Target, a RidA family protein from Actinoplanes: MIEKFNPATVHEPPGYSHVTISSAGRLAHLAGQCPLDLDGKVVGEPGDFDAQTDQVIANCLAVLAAAGAEPGDVVRSVIYVVSSETAVLASVWDRLNASPLAPAFGTASTLLGVAALGFGGQLVEIDLTAALA

Starting nanobody, numbered sequentially along its chain: EVQLVESGGGQVETGGSLRLSCQASGSISSLSAMAWFRQRPGKEREFVATIYIKDGSTTYGSSVKGRFTISRDNAKSTVYLQMNSLKPEDTAVYYCYASALGRMSWGQGTQVTVSS

Computed backbone of the complex, before any changes:
């Protein structure tokens, strides 16, 4: 069982939860998911945040399923975006929350801009923790 | 600020069809996506379908792919969900969703009931 709440003493979050509590005896800690296809290549044209976000979504869904989890089992998410522009961060956030992975982002979530990620041309990375039954 | 109004819910037999509509109003020039989510009895809200405003591309939840179709009338700022081959497990409150500049807007929901 996963409990989510927002104490009244802190601002209303835009779609995530300030706190996620689980009673799970097992946790799945996913590696940061990158926008790589099965051949290990970053997808899309250079600078294509949307294509990379979609590939990261697909990779997160696949790894969650392999771990025996669904997006609703996620208790913590961290979203890394290569940009200093808050409009770009918001665009990635919007796309994530309009996707099959959306339940993962109603949890305790962090969205941040970074200078670079580990693969050449990489713009997006997502790091999830899920509670297993 | 975006307001969403759903319509088209109702009761239908297994195998039947319904079409849901969602009209967006207010500060709609910055919309990035419109979507449908649903909440089945005793379950958390789950993803159904999305249409992205930029390029019209669509994404579907695995349980509805091939049976449901999301579409958009750009002139009316209206999104539709055509639901075919309905099953009892599709019984839920269906919520329209819109995202814009990091803000989320939800409709009030419309009930869909699929009888055996």
């Amino acid at each position: 069982m996963i409990e989510k709440f927002n104490p009244a003493t802190v601002h209303e979050p835009p779609g995530y939860s300030h706190v996620t509590i689980s009673s799970a005896g097992r946790l799945a800690h996913l590696a940061g998911q990158c926008p790589l296809d099965l051949d290990g290549k970053v997808v899309g044209e250079p600078g294509d945040f949307d294509a990379q976000t979609d590939q990261v979504i697909a990779n997160c869904l696949a790894v969650l399923a392999a771990a025996g989890a669904e997006p609703g089992d996620v208790v913590r998410s961290v979203i890394y975006v290569v940009s200093s522009e808050t409009a770009v961060l918001a665009s990635v956030w919007d796309r994530l929350n309009a996707s099959p992975l959306a339940p993962a982002f109603g949890t305790a979530s962090t969205l941040l801009g970074v200078a670079a990620l580990g693969f050449g041309g990489q713009l997006v990375e997502i790091d999830l923790t899920a509670a297993l039954a | 600020e975006v307001q969403l109004v759903e319509s088209g819910g109702g009761q239908v037999e297994t195998g039947g069809s319904l079409r849901l509509s969602c009209q967006a109003s207010g500060s709609i020039s910055s919309l990035s996506a419109m979507a449908w989510f649903r909440q089945r009895p005793g379950k958390e809200r789950e993803f159904v379908a999305t249409i992205y405003i930029k390029d019209g591309s669509t994404t579907y939840g695995s349980s509805v792919k091939g049976r449901f179709t999301i579409s958009r009338d750009n002139a009316k700022s209206t999104v539709y969900l055509q639901m075919n081959s309905l099953k009892p497990e599709d019984t839920a409150v269906y919520y329209c969703y819109a995202s814009a500049l990091g803000r989320m807007s939800w409709g009030q929901g419309t009930q869909v009931t699929v009888s055996s």

All structures and outcomes here are computed predictions, not measurements.

The first variant, Ala33Gln with Tyr52Glu, is predicted to be a far worse binder than the starting design, which remains the baseline. In that design, Ala33 in CDR1 grazes the target's Ala98, and Tyr52 in CDR2 rests against the target's Arg95. Glutamate might seem a natural partner for arginine, but the variant has no reliable placement on the target. Losing the ring or crowding position 33 could each be responsible.

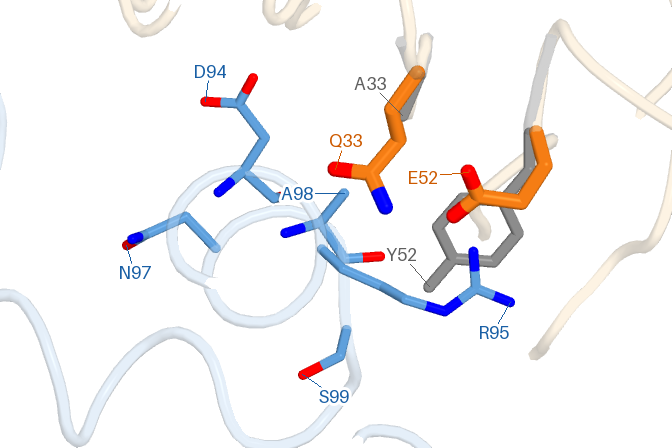
Tyr52Glu and Ala33Gln laid onto the baseline pose, with old side chains gray, new ones orange, and target residues, including Arg95 and Ala98, blue. Here and below, any dashes link polar atoms that lie close in one sampled model; some don't hold up in repeat predictions, and the text doesn't count them.

For Ser99Gly, in CDR3, the predicted call is enhanced binding, and this variant becomes the baseline. Serine lies against the target's Asp94, whereas glycine hardly reaches it, and the binder's Met104 also loses its contact with the target's Trp93. These losses do not explain the gain. One possibility is that glycine's flexible backbone lets the loop settle more comfortably.

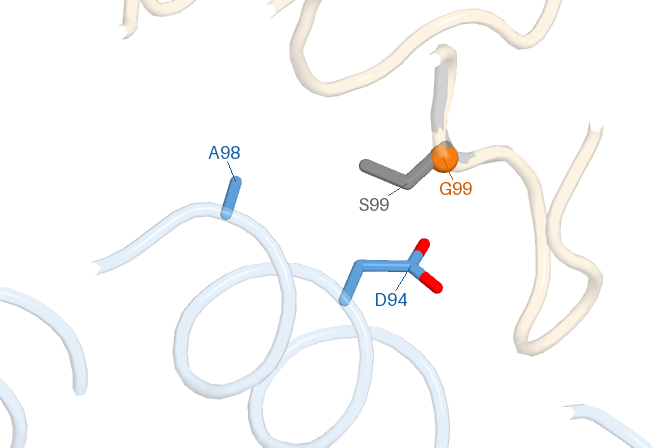
Ser99Gly beside the target's Asp94 and Ala98.

Together, Gly99Ile, Ala100Val and Gly102Ile greatly weaken predicted binding to the target. In the baseline, all three CDR3 positions lie near the target's Asp94, and the backbone of Gly102 hydrogen bonds to it. The variant yields no trustworthy pose. Beta-branched side chains restrict the backbone, so adding several may keep the loop from taking its binding shape.

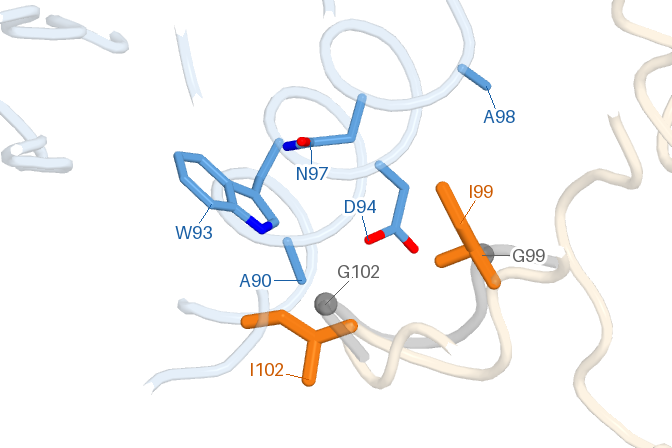
Gly102Ile and Gly99Ile with the target's Ala90, Trp93, Asp94, Asn97 and Ala98.

The predicted affinity conferred by Tyr97Ser and Gly102Asp trails far behind that of the baseline, and the binder's position becomes uncertain. Serine removes the CDR3 ring that lies across the target's Asn97 and Ala98. Aspartate puts a negative charge where the binder's backbone bonds to the target's Asp94, itself negative. Lost packing and charge repulsion are both plausible causes.

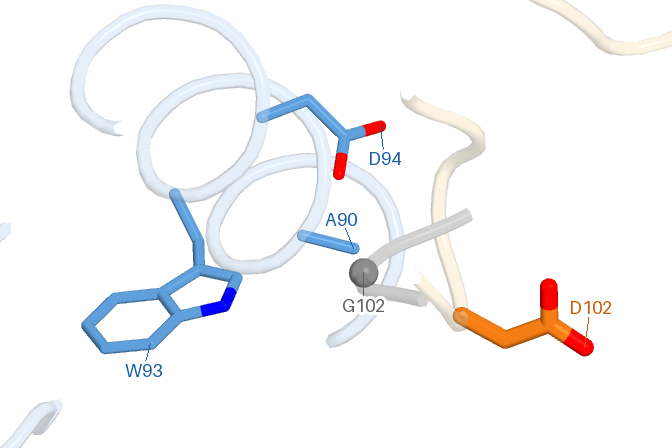
Gly102Asp laid onto the baseline pose near the target's Ala90, Trp93 and Asp94.

With Tyr97Leu alone, the modelled complex seems more loosely bound, so tyrosine stays. Leucine only brushes the target's Asn97 and Ala98, and the binder's Met104 trades contact with the target's Gly15 for contact with Asp94. Hydrophobic character alone appears insufficient at position 97, where a broad, flat ring probably covers the target's helix better than a shorter, branched chain.

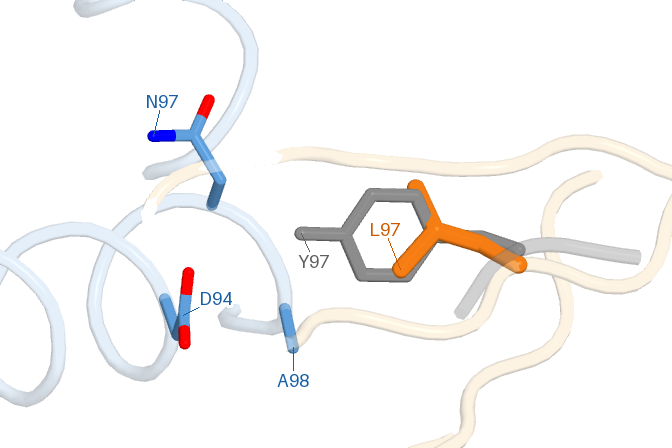
Tyr97Leu beside the target's Asp94, Asn97 and Ala98.

Leu101Gly with Met104Gln is predicted to make a better binder, and both CDR3 mutations enter the baseline. Position 101 hydrogen bonds to the target's Asp94 through its backbone, so that bond survives the loss of leucine. At 104, methionine leans on the target's Gly15 and Asn97, while glutamine keeps the Asn97 contact and adds a hydrogen bond to it. Pairing two neutral amides is an appealing explanation, although the change at 101 may also contribute.

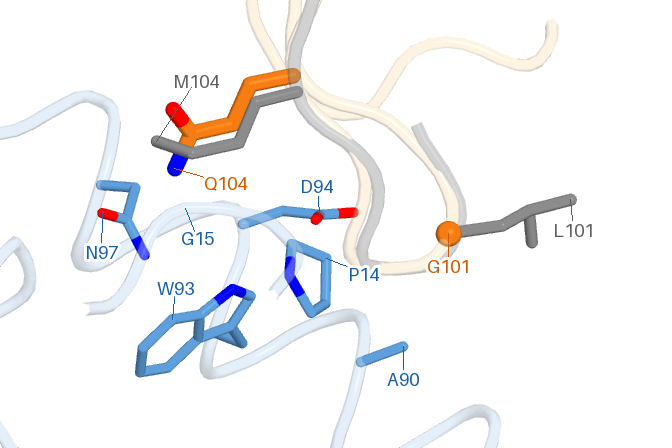
Met104Gln and Leu101Gly with target residues including Gly15, Trp93, Asp94 and Asn97.

For Tyr52Phe, Ala100Arg and Gly102Met, the predicted call is little change in binding, and the baseline stands. Phenylalanine stays against the target's Arg95 but gives up tyrosine's hydrogen bonds to the backbone of Arg95 and Ala98. Arg100, like alanine, only skims the target's Asp94. Met102 keeps the backbone bond to Asp94 and adds packing against the target's Ala90, Trp93 and Leu111, while the binder's Gln104 loses its packing on the target's Asn97. Gains and losses may cancel, but position 102 evidently has room for a flexible, unbranched side chain.

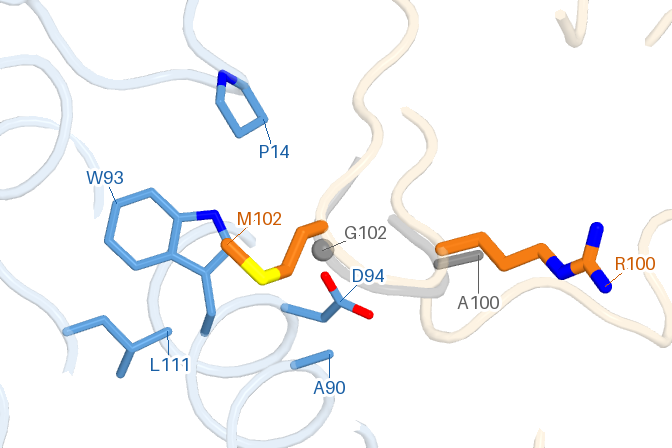
Gly102Met and Ala100Arg with the target's Pro14, Ala90, Trp93, Asp94 and Leu111.

Tyr52Met and Gln104Asp sharply weaken predicted binding, leaving no dependable pose. The first removes the ring and hydroxyl that engage the target's Arg95 and Ala98. The second replaces the glutamine bonded to the target's Asn97 with a shorter, charged residue that may not reach as well. Either could account for the drop, and neither is kept.

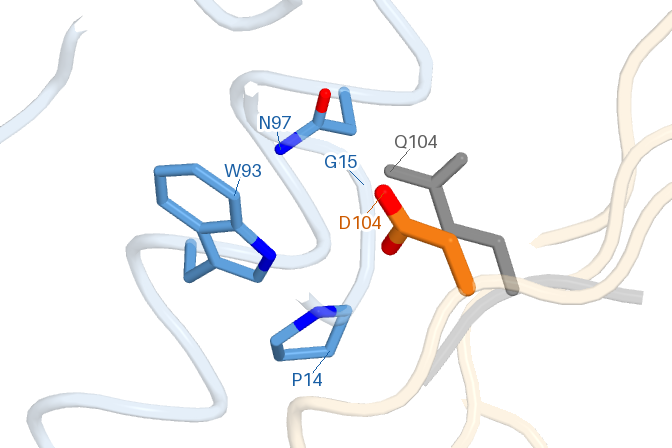
Gln104Asp among the target's Pro14, Gly15, Trp93 and Asn97.

The predicted affinity conferred by Tyr52Phe, Tyr97Phe and Gly101Lys exceeds that of the baseline, and all three are carried forward. Phe52 still meets the target's Arg95, though without tyrosine's hydrogen bonds, and Phe97 still covers the target's Asn97 and Ala98. Lys101 makes the same backbone bond to the target's Asp94 as glycine. No new contact explains the improvement. Rings without hydroxyls may be easier to bury, or a positive charge may suit the surroundings of Asp94.

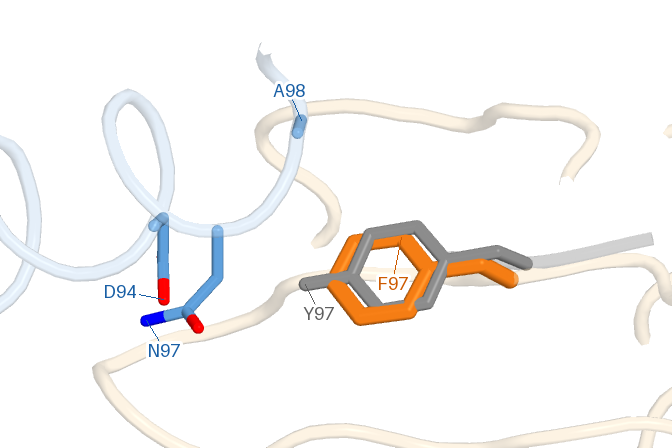
Tyr97Phe beside the target's Asp94, Asn97 and Ala98.

With Phe52Leu and Lys101Gly, the modelled complex seems less tightly bound, and the baseline is unchanged. Leucine makes only glancing contact with the target's Arg95, while the backbone bond from position 101 to the target's Asp94 persists. The visible loss is at 52, where an aromatic face probably suits arginine's long side chain, but removing the lysine may matter too.

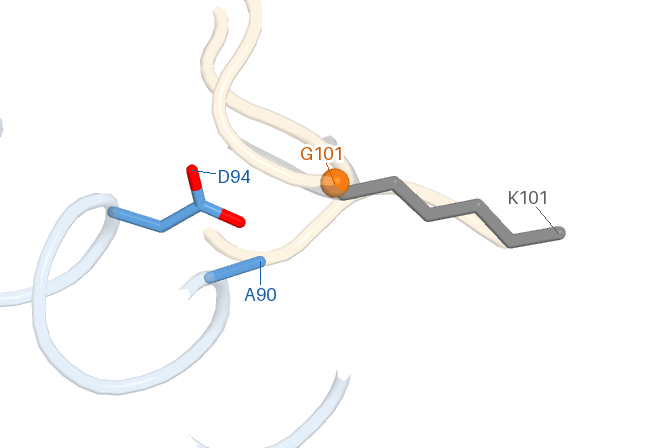
Lys101Gly near the target's Ala90 and Asp94.

The variant with Gly99Ser, Lys101Gly and Gln104Asp is expected to be a much worse binder. Serine regains its packing against the target's Asp94, and Gly101 retains the backbone bond there. Asp104 loses glutamine's hydrogen bond and merely grazes the target's Pro14, Gly15, Trp93 and Asn97. That loss probably adds to the cost of undoing the favorable glycine at 99.

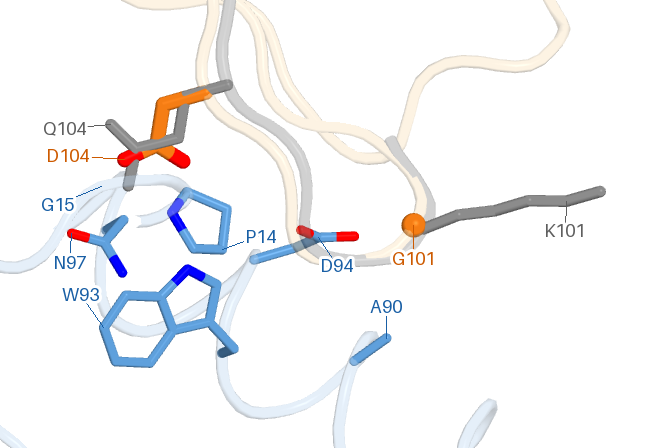
Gln104Asp and Lys101Gly with target residues including Pro14, Gly15, Asp94 and Asn97.

For Thr50Ser, Lys54Tyr and Gln104Leu, the predicted call is reduced binding. In CDR2, Ser50 preserves threonine's packing on the target's Ala98 and the hydrogen bond to its backbone. Tyr54, however, finds no stable partner, so the salt bridge to the target's Asp50 disappears, and the binder's Asp55 now sits near that like charge. Leu104 nestles against the target's Gly15, Trp93 and Asn97 but cannot replace glutamine's hydrogen bond. The added packing, including that of Phe52 on the target's Ala98, apparently fails to repay the polar losses.

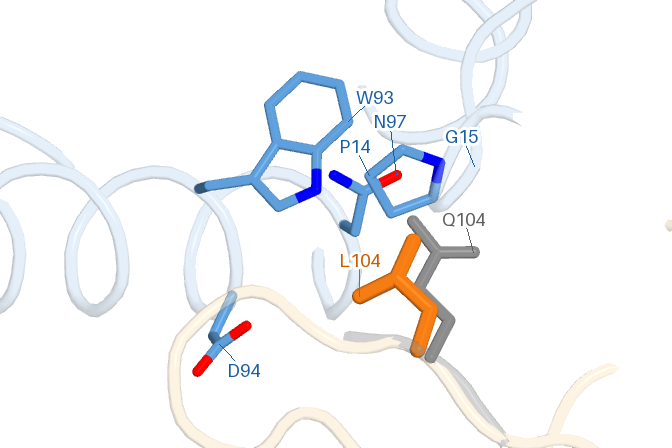
Gln104Leu among the target's Pro14, Gly15, Trp93, Asp94 and Asn97.

Phe52Tyr, Gly99Ser and Gln104Asp together greatly weaken computed binding. Tyrosine keeps the ring against the target's Arg95, and serine both contacts the target's Asp94 and hydrogen bonds to its backbone. Asp104 lies against the target's Asn97 without bonding to it. Every variant so far with Asp104 fares badly, which suggests that a short acid is a poor substitute for glutamine, though it always comes with other mutations.

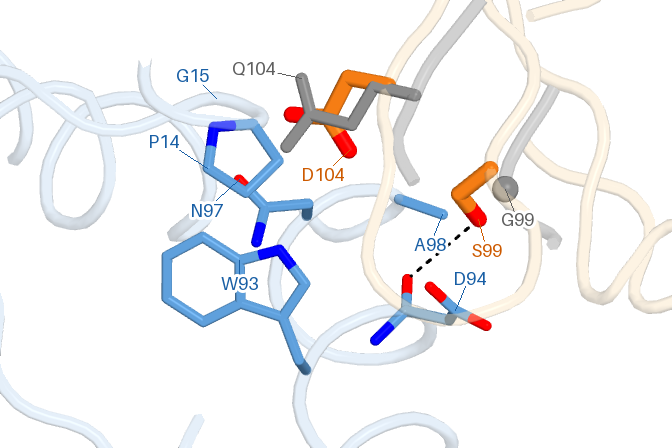
Gln104Asp and Gly99Ser with target residues including Trp93, Asp94, Asn97 and Ala98.

The predicted affinity conferred by Thr50Leu, Phe52Met and Arg103Thr falls far short of the baseline's, and no convincing pose emerges. Leucine lacks the hydroxyl with which Thr50 can bond to the backbone of the target's Ala98, and methionine removes the ring beside the target's Arg95. Arg103, in CDR3, has only marginal contact with the target's Pro14 and Asp94 in the baseline. The CDR2 mutations are therefore the likelier causes, although none is isolated.

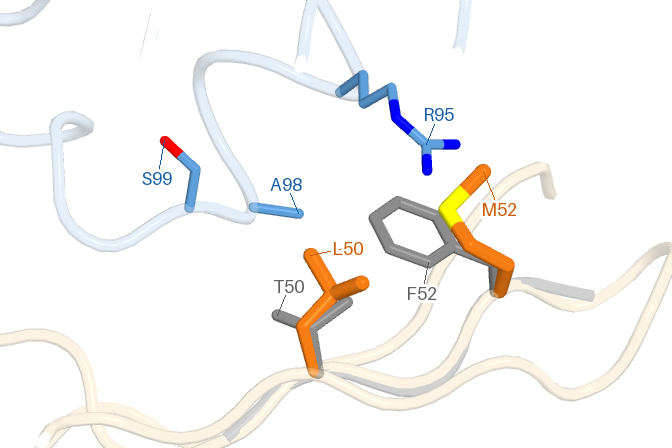
Thr50Leu and Phe52Met laid onto the baseline pose near the target's Arg95, Ala98 and Ser99.

With Phe52Leu and Lys54Asn, the modelled complex seems far more loosely bound. Leucine again scarcely reaches the target's Arg95, and the binder's framework residue Phe47 loses contact with the target's Ala98. Asn54 still engages the target's Asp50, but through a hydrogen bond in place of a salt bridge. The drop is larger than when Phe52Leu accompanies Lys101Gly, hinting that lysine's charge at 54 is valuable.

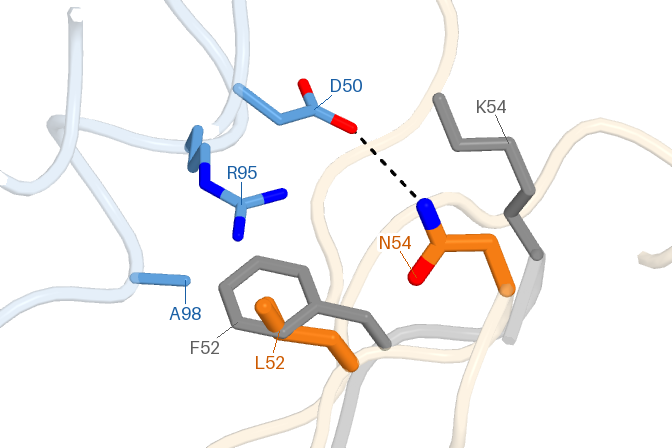
Lys54Asn and Phe52Leu with the target's Asp50, Arg95 and Ala98.

Ser32Gly, Gly99Asn and Ala100Arg are predicted to be a roughly neutral change, and they are not adopted. Glycine at 32 gives up CDR1's hydrogen bond and packing with the target's Asp94. Asn99 settles against that same residue and bonds to its backbone, while Arg100 stays peripheral. One hold on Asp94 may be replacing another, and position 99 can evidently accommodate more than glycine.

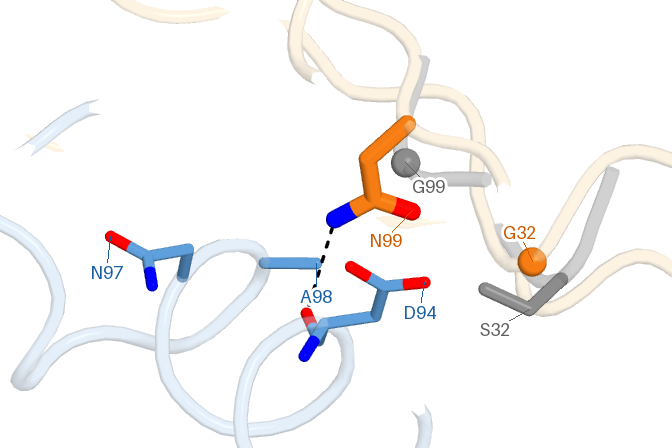
Gly99Asn and Ser32Gly beside the target's Asp94, Asn97 and Ala98.

Ala33Pro, Lys54Arg and Lys101Arg weaken predicted binding to the target. Proline gains packing on the target's Asp94 and Ala98, but its neighbor Ser32 loses the hydrogen bond to Asp94. Arg101 keeps the usual backbone bond. Arg54, despite its positive charge, does not maintain the salt bridge to the target's Asp50, so side-chain shape may matter there as well as charge.

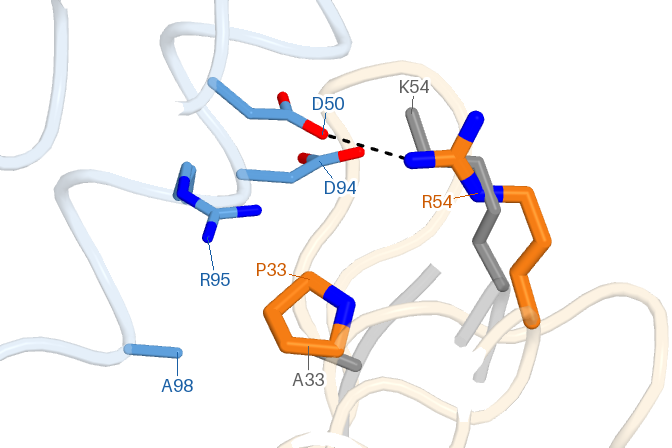
Ala33Pro and Lys54Arg with the target's Asp50, Asp94, Arg95 and Ala98.

The best design overall carries Tyr52Phe, Tyr97Phe, Ser99Gly, Leu101Lys and Met104Gln. It is predicted to bind far better than the starting nanobody, and its interface is modelled with confidence.

Its sequence: EVQLVESGGGQVETGGSLRLSCQASGSISSLSAMAWFRQRPGKEREFVATIFIKDGSTTYGSSVKGRFTISRDNAKSTVYLQMNSLKPEDTAVYYCFAGAKGRQSWGQGTQVTVSS

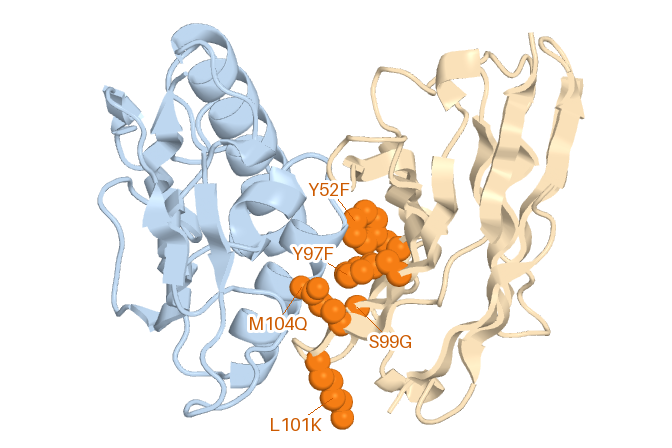
The final complex, with the target pale blue, the binder pale orange and the side chains that differ from the start as orange spheres.

The predictions favor a binder that covers the target's stretch from Asp94 to Ala102 with aromatic rings and well-placed hydrogen bonds. Binder positions 52 and 97 do best with rings, both phenylalanine in the best design, the first against the target's Arg95 and the second across Asn97 and Ala98. The binder's Thr50 bonds to the backbone of that same Ala98. Its Phe37, Phe47 and Thr59, never varied, extend the packing over the target's Ala98, Ser99, Pro100 and Ala102.

Among polar contacts, the favored arrangement has the binder's Lys54 opposite the target's Asp50 and its Gln104 opposite the target's Asn97. The target's Asp94 is held by the binder's Ser32 and the backbone at 101 and 102, with the backbone bonds surviving several side-chain swaps. Glycine is preferred to serine at binder position 99.

The predictions disfavor nonaromatic residues at 52 or 97, replacement of Lys54, aspartate at 102 or 104, and a cluster of beta-branched residues in CDR3, though most of this evidence comes from combined mutations. Extra packing brings no predicted gain in the variants that also give up an existing hydrogen bond or salt bridge.